Scientist: The starting design is a 116-residue nanobody against a SufE family protein from Candidatus Karelsulcia muelleri.

The target sequence is MNSHSLIHREKQILHIFSTLKSKKNISKYLIYVGKKINYSPFFLNKNNLLSGCQTKIWLFFFYKKKYLFILSYSDSIIIRALTFFLTKIYSNNLPLNIINYSSVLLKNKILKSFFSNQKNNALQIIINRIRYQAVKSLI

The nanobody, numbered sequentially along its chain, is QVQLVESGGGLVQPRGSLRLSCAASGFTVSDALTSWYRQAPGKEREMVSTILPDDNTTNYSDSVKGRFTISRDNAKNTVYLHMNSLKPEDTAVYYCNATLMLPGPWGQGTQVTVSS

Here is the predicted structure of the unmutated complex.
Amino acid sequence: MNSHSLIHREKQILHIFSTLKSKKNISKYLIYVGKKINYSPFFLNKNNLLSGCQTKIWLFFFYKKKYLFILSYSDSIIIRALTFFLTKIYSNNLPLNIINYSSVLLKNKILKSFFSNQKNNALQIIINRIRYQAVKSLI
Amino acid sequence: QVQLVESGGGLVQPRGSLRLSCAASGFTVSDALTSWYRQAPGKEREMVSTILPDDNTTNYSDSVKGRFTISRDNAKNTVYLHMNSLKPEDTAVYYCNATLMLPGPWGQGTQVTVSS
Repeated sequence: MNSHSLIHREKQILHIFSTLKSKKNISKYLIYVGKKINYSPFFLNKNNLLSGCQTKIWLFFFYKKKYLFILSYSDSIIIRALTFFLTKIYSNNLPLNIINYSSVLLKNKILKSFFSNQKNNALQIIINRIRYQAVKSLI
Repeated sequence: QVQLVESGGGLVQPRGSLRLSCAASGFTVSDALTSWYRQAPGKEREMVSTILPDDNTTNYSDSVKGRFTISRDNAKNTVYLHMNSLKPEDTAVYYCNATLMLPGPWGQGTQVTVSS
């Protein structure tokens, strides 16, 4: 297993949802995951708040050597869990690898019927913000 | 150091029963989504059953529904697979896997052989 391979990470995460089989079980699991995610209030400030979303979503970026690390939070339990998984696909990786990767999380058949248009738009905004951050580190 | 150890496999006659154990160490098993998989010779690993964390919600593949039961014993930090009405096609190495919020460890597997 390559811990830095975005496609491998995403395959592993999508496999979790395939084992749950139903929308009901996916919801239960996302609620469970969202409830376990806690971050310091230091991260929950205006500068980390993602614009353009009705749900409050915070993203925090930092670099360790050349690797971009991503932390996330949301006041919606379901969005919090989804954002957590999305950031785990991208986090702790080289900016060039992040820029070149196209996530299929939003297109997954099992998750597709779970997403409203609003949730889908929010997750796409998160992906775009992550890519923007990675591009900035290359300039 | 998170670890899973499977046990309880063996040779059994058709229509017989076995109980497999998946003992967890380094984490609390009720915090994990735990799945049993199996891999027969020459085949890809397939999911058999899953139990959700903190909830007794369970799932089964169609090939084992009604015959297999997954359960969790929090006091022993162990997940079980109760296998009844065994068939020769159930012959495989059985693995457990835990997901704590992200994909986690696999065990080394335990062989189940159902004689023809």

How does it sit?

Colleague: Mostly against helices. CDR1 and CDR2 cover target Leu20, Lys28, Tyr29 and Tyr32, CDR3 reaches Ile16 and Phe84, and framework Tyr37 meets target His15. All structures and binding effects here come from computation, not measurement.

Scientist: In CDR3, Thr99 rests on target Ile16, and Pro103 on Gln12 and Ile16. Is p.Thr99Val + p.Pro103Asn a predicted upgrade?

Colleague: Yes, an upgrade, and it becomes the running best. Val99 keeps the Ile16 contact, while Asn103 only grazes Gln12. Binder Tyr60 and Met101 gain backbone hydrogen bonds, though Asp31 loses a salt bridge. Valine may suit the greasy Ile16 better, but neither substitution is isolated.

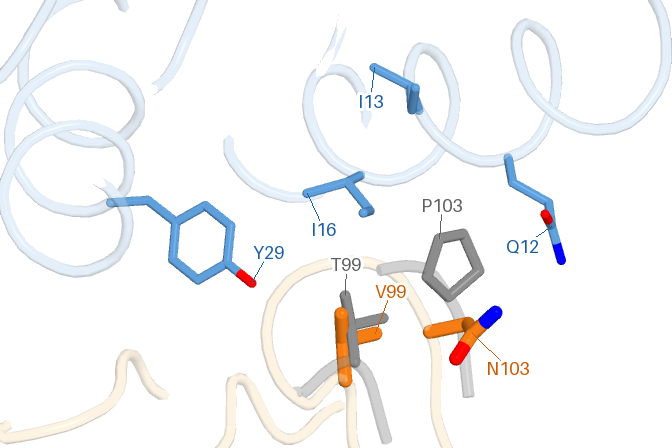
p.Thr99Val + p.Pro103Asn near target Gln12 and Ile16, with old side chains gray, new ones orange and target residues blue. Each close-up shows one of several predicted models, with close polar atoms joined by dashes; only those that persist from model to model count as bonds in the text.

Scientist: Asn59 in CDR2 hydrogen-bonds to the backbone of target Thr19. Judge p.Asn59Trp: does predicted binding drop?

Colleague: Yes, sharply, and no reliable pose emerges. The large indole may not fit these surroundings.

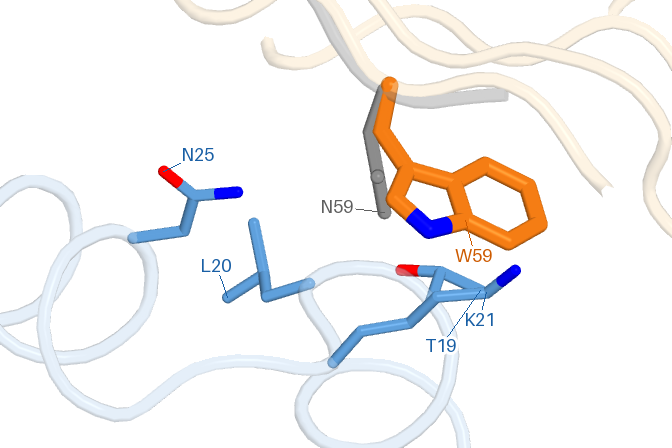
p.Asn59Trp, overlaid on the earlier pose, near target Thr19, Leu20 and Asn25.

Scientist: Pro53 in CDR2 lies against target Tyr29 and Tyr32. What verdict describes the predicted effect of p.Pro53Ser?

Colleague: Decline. It is steep, leaving the placement uncertain. Proline probably both stiffens the loop and gives the tyrosines a nonpolar surface.

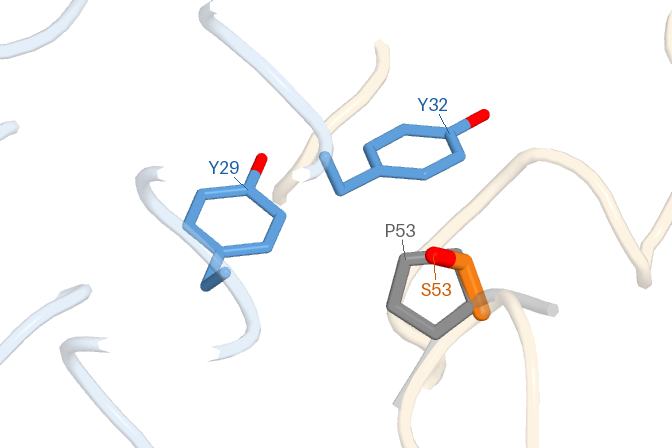
p.Pro53Ser, overlaid on the earlier pose, beside target Tyr29 and Tyr32.

Scientist: Also in CDR2, Leu52 touches target Leu20, Asn25 and Lys28, Asp54 touches Tyr32, and Asp55 forms a salt bridge with Lys28. Could p.Leu52Phe + p.Asp54Tyr + p.Asp55Thr cost some grip?

Colleague: Yes, the modelled grip loosens greatly, with no dependable pose. Added bulk or the missing charge pair could be responsible.

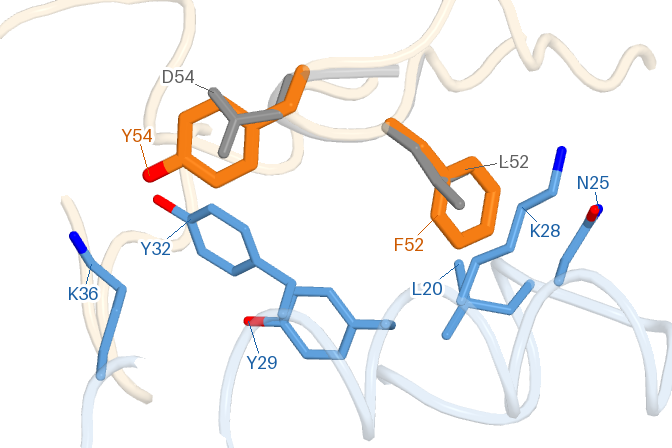
p.Leu52Phe and p.Asp54Tyr, overlaid on the earlier pose, near target Leu20, Lys28 and Tyr32.

Scientist: Leu33 in CDR1 nestles against target Leu20 and Tyr29. Is p.Leu33Tyr a predicted upgrade over the running best?

Colleague: No, a large downgrade, without a trustworthy binding arrangement. Tyrosine is probably too long or polar for this hydrophobic spot.

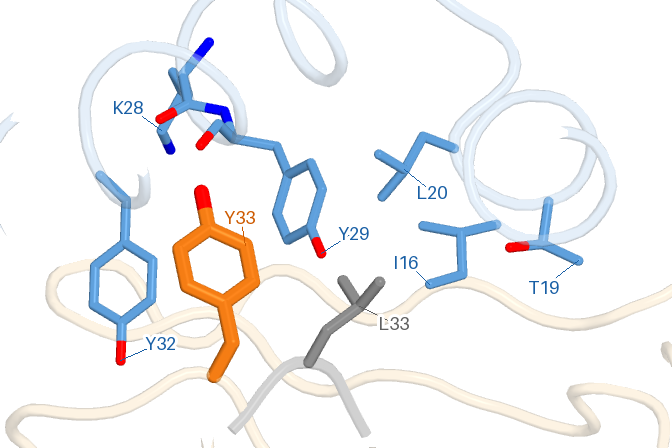
p.Leu33Tyr near target Leu20 and Tyr29.

Scientist: Back to Leu52, against target Leu20, Asn25 and Lys28. Is p.Leu52Arg expected to increase affinity?

Colleague: No, a large decrease is expected, and the pose is unresolved. Arginine would put positive charge beside Lys28, in a space that seems to favor a modest nonpolar group.

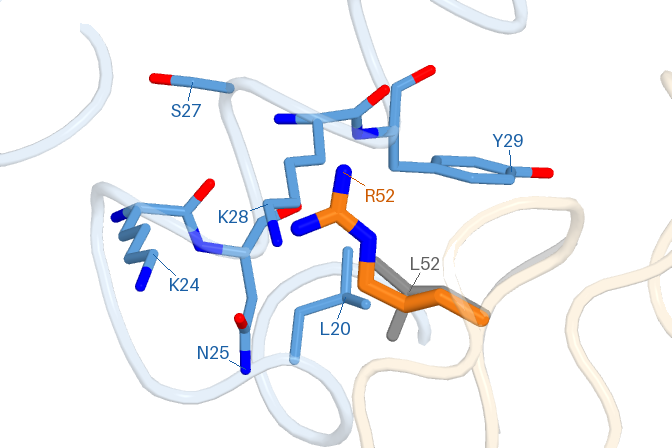
p.Leu52Arg, overlaid on the earlier pose, near target Leu20, Asn25 and Lys28.

Scientist: Thr57 in CDR2 hydrogen-bonds to target Lys28. Is p.Thr57Ile an upgrade in the predictions?

Colleague: No, a severe downgrade. Ile57 touches Lys28 but cannot hydrogen-bond through its side chain, and binder Leu52 loses contact with that lysine. The hydroxyl likely matters.

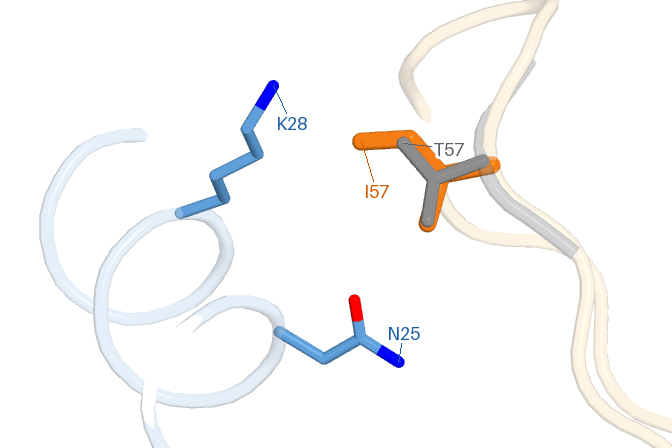
p.Thr57Ile beside target Asn25 and Lys28.

Scientist: Thr50 in CDR2 just brushes target Thr19. With p.Thr50Ile, does computed binding drop?

Colleague: Yes, it drops a long way, and no convincing pose remains. There may be little room here for a larger side chain.

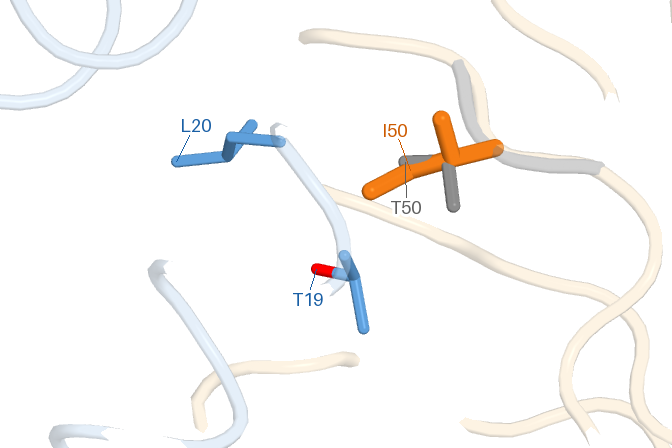
p.Thr50Ile, overlaid on the earlier pose, near target Thr19 and Leu20.

Scientist: Asp54 leans on target Tyr32. What is predicted for p.Asp54Gly?

Colleague: Improvement. This is the new running best, although Gly54 hardly reaches Tyr32. The contacts don't explain it, but shedding a carboxylate beside the ring may help.

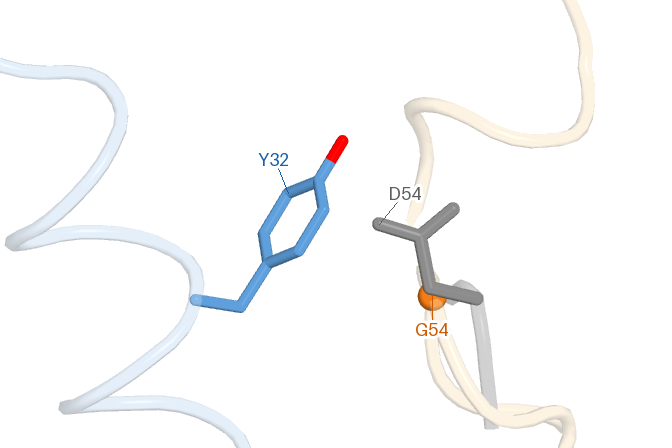
p.Asp54Gly beside target Tyr32.

Scientist: Ser30 in CDR1 skims target Tyr32, and Pro53 still meets Tyr29 and Tyr32. Could p.Ser30Val + p.Pro53Val weaken the grip?

Colleague: Yes, the predicted grip is far looser and the pose unsettled. Nonpolar character may be no substitute for proline's ring, though Val30 could share the blame.

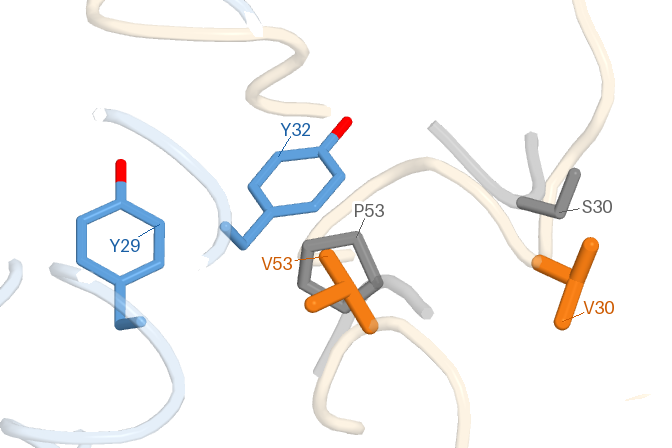
p.Ser30Val + p.Pro53Val near target Tyr29 and Tyr32.

Scientist: Now that Gly54 is next to Pro53 and its two target tyrosines, is p.Pro53Ser a predicted upgrade over the running best?

Colleague: No, again a large downgrade with no reliable pose. A flexible neighbor apparently doesn't relieve the need for proline.

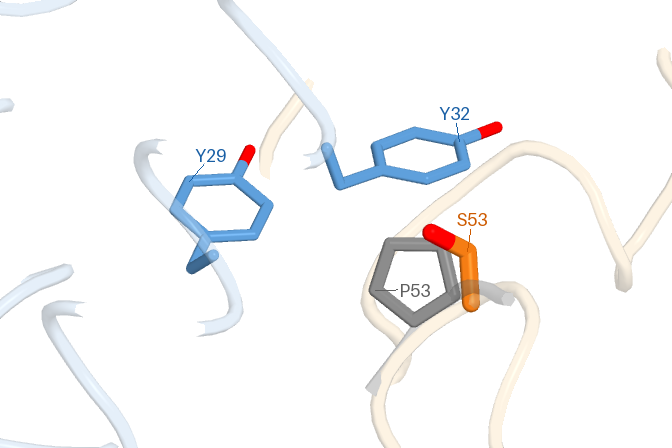
p.Pro53Ser, overlaid on the earlier pose, near target Tyr29 and Tyr32.

Scientist: Leu102 in CDR3 contacts target Ile13, Phe84, Phe85 and Lys88. Is p.Leu102Tyr expected to raise affinity?

Colleague: Yes, an increase is expected, so it carries forward. Tyr102 keeps all but Ile13, and binder Asn59 gains a hydrogen bond to the backbone of target Leu20. An aromatic ring plausibly suits the two phenylalanines.

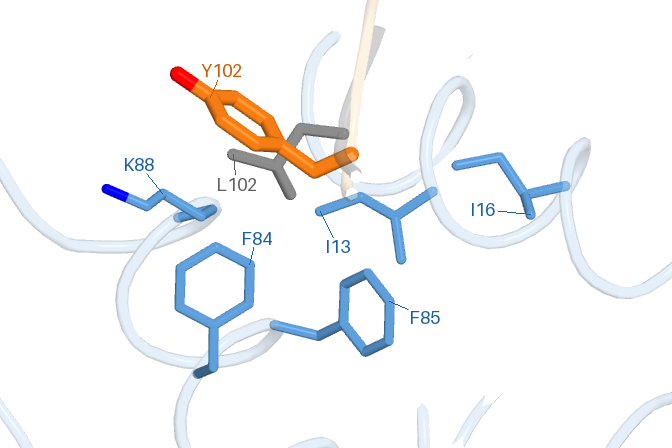
p.Leu102Tyr near target Phe84, Phe85 and Lys88.

Scientist: Ser30 grazes target Tyr32, Asp55 pairs with Lys28, and Tyr102 sits on Phe84, Phe85 and Lys88. Is p.Ser30Asp + p.Asp55Gly + p.Tyr102Ile a predicted upgrade?

Colleague: No, a heavy downgrade. Asp30 and Ile102 keep their predecessors' partners, but Gly55 has no lasting contact. The lost salt bridge is a likely cause, though losing the ring could also count.

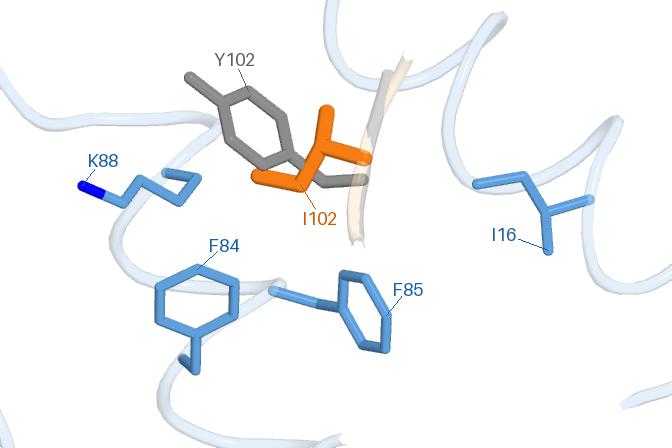
p.Tyr102Ile near target Phe84, Phe85 and Lys88.

Scientist: Asp31 in CDR1 has a backbone hydrogen bond to target Tyr32 and, by now, a salt bridge to Lys36 again. Thr50 brushes Thr19, while Asn59 bonds to the Thr19 and Leu20 backbone and touches Lys21. Judge p.Asp31Glu + p.Thr50Gly + p.Asn59Trp: does predicted binding drop?

Colleague: No, it climbs, giving a new running best. Glu31 keeps only the backbone bond, and Gly50 makes no steady contact. Trp59 bonds to the Thr19 backbone and spreads over Thr19, Leu20 and Asn25. Binder Tyr37 shifts its hydrogen bond from target His15 to Thr19, and binder Asn97 picks up His15. Since tryptophan alone fared badly, Gly50 may make room for it, though this round doesn't isolate that pairing.

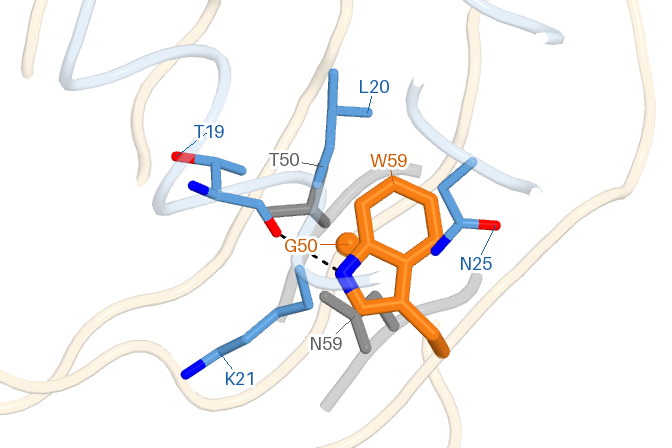
p.Thr50Gly and p.Asn59Trp near target Thr19, Leu20 and Asn25.

Scientist: Gly54 has only a glancing contact with target Tyr32. What verdict gives the predicted effect of p.Gly54Arg?

Colleague: None. The result is about level, so Gly54 stays. Arg54 lies against Tyr32 and binder Glu31 gains a salt bridge to target Lys36, but binder Met101 loses target Val33. Being free of aspartate may matter more here than size.

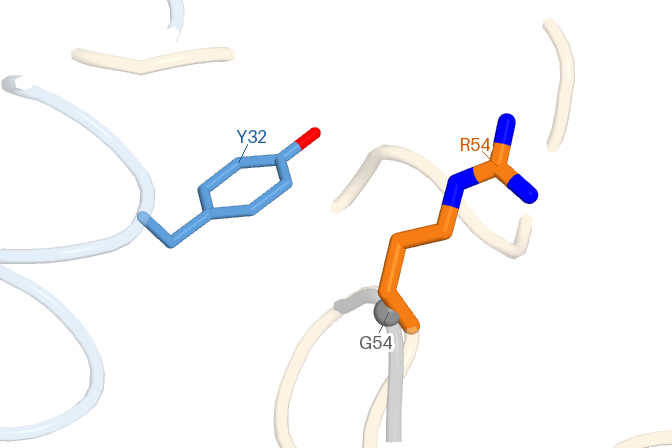
p.Gly54Arg beside target Tyr32.

Scientist: Which design is best overall?

Colleague: The one with p.Asp31Glu + p.Thr50Gly + p.Asp54Gly + p.Asn59Trp + p.Thr99Val + p.Leu102Tyr + p.Pro103Asn. It is predicted to bind far better than the start, with a confidently modelled interface.

Its sequence is QVQLVESGGGLVQPRGSLRLSCAASGFTVSEALTSWYRQAPGKEREMVSGILPGDNTTWYSDSVKGRFTISRDNAKNTVYLHMNSLKPEDTAVYYCNAVLMYNGPWGQGTQVTVSS

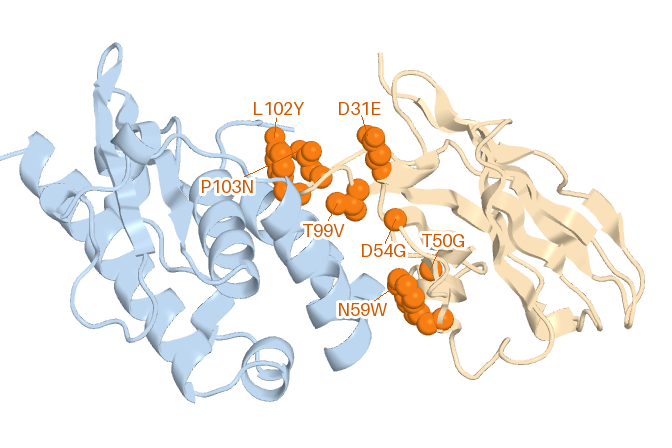
The whole final complex, target pale blue and binder pale orange, with side chains that differ from the start as orange spheres.

Scientist: What does this target want from a binder?

Colleague: The predictions favor compact nonpolar side chains at binder Leu33, Leu52 and Pro53, over the target's Leu20, Tyr29 and Tyr32 patch. Target Lys28 suits polar partners, the hydroxyl of Thr57 and probably the charge of Asp55. In CDR3, they favor aromatic Tyr102 against target Phe84 and Phe85, with nonpolar Val99 and Met101 alongside. Trp59 is favored over target Thr19 and Leu20, but only in the combination that includes Gly50. They argue against extra bulk at binder positions 33, 50 and 52, aspartate at 54, and replacing Pro53.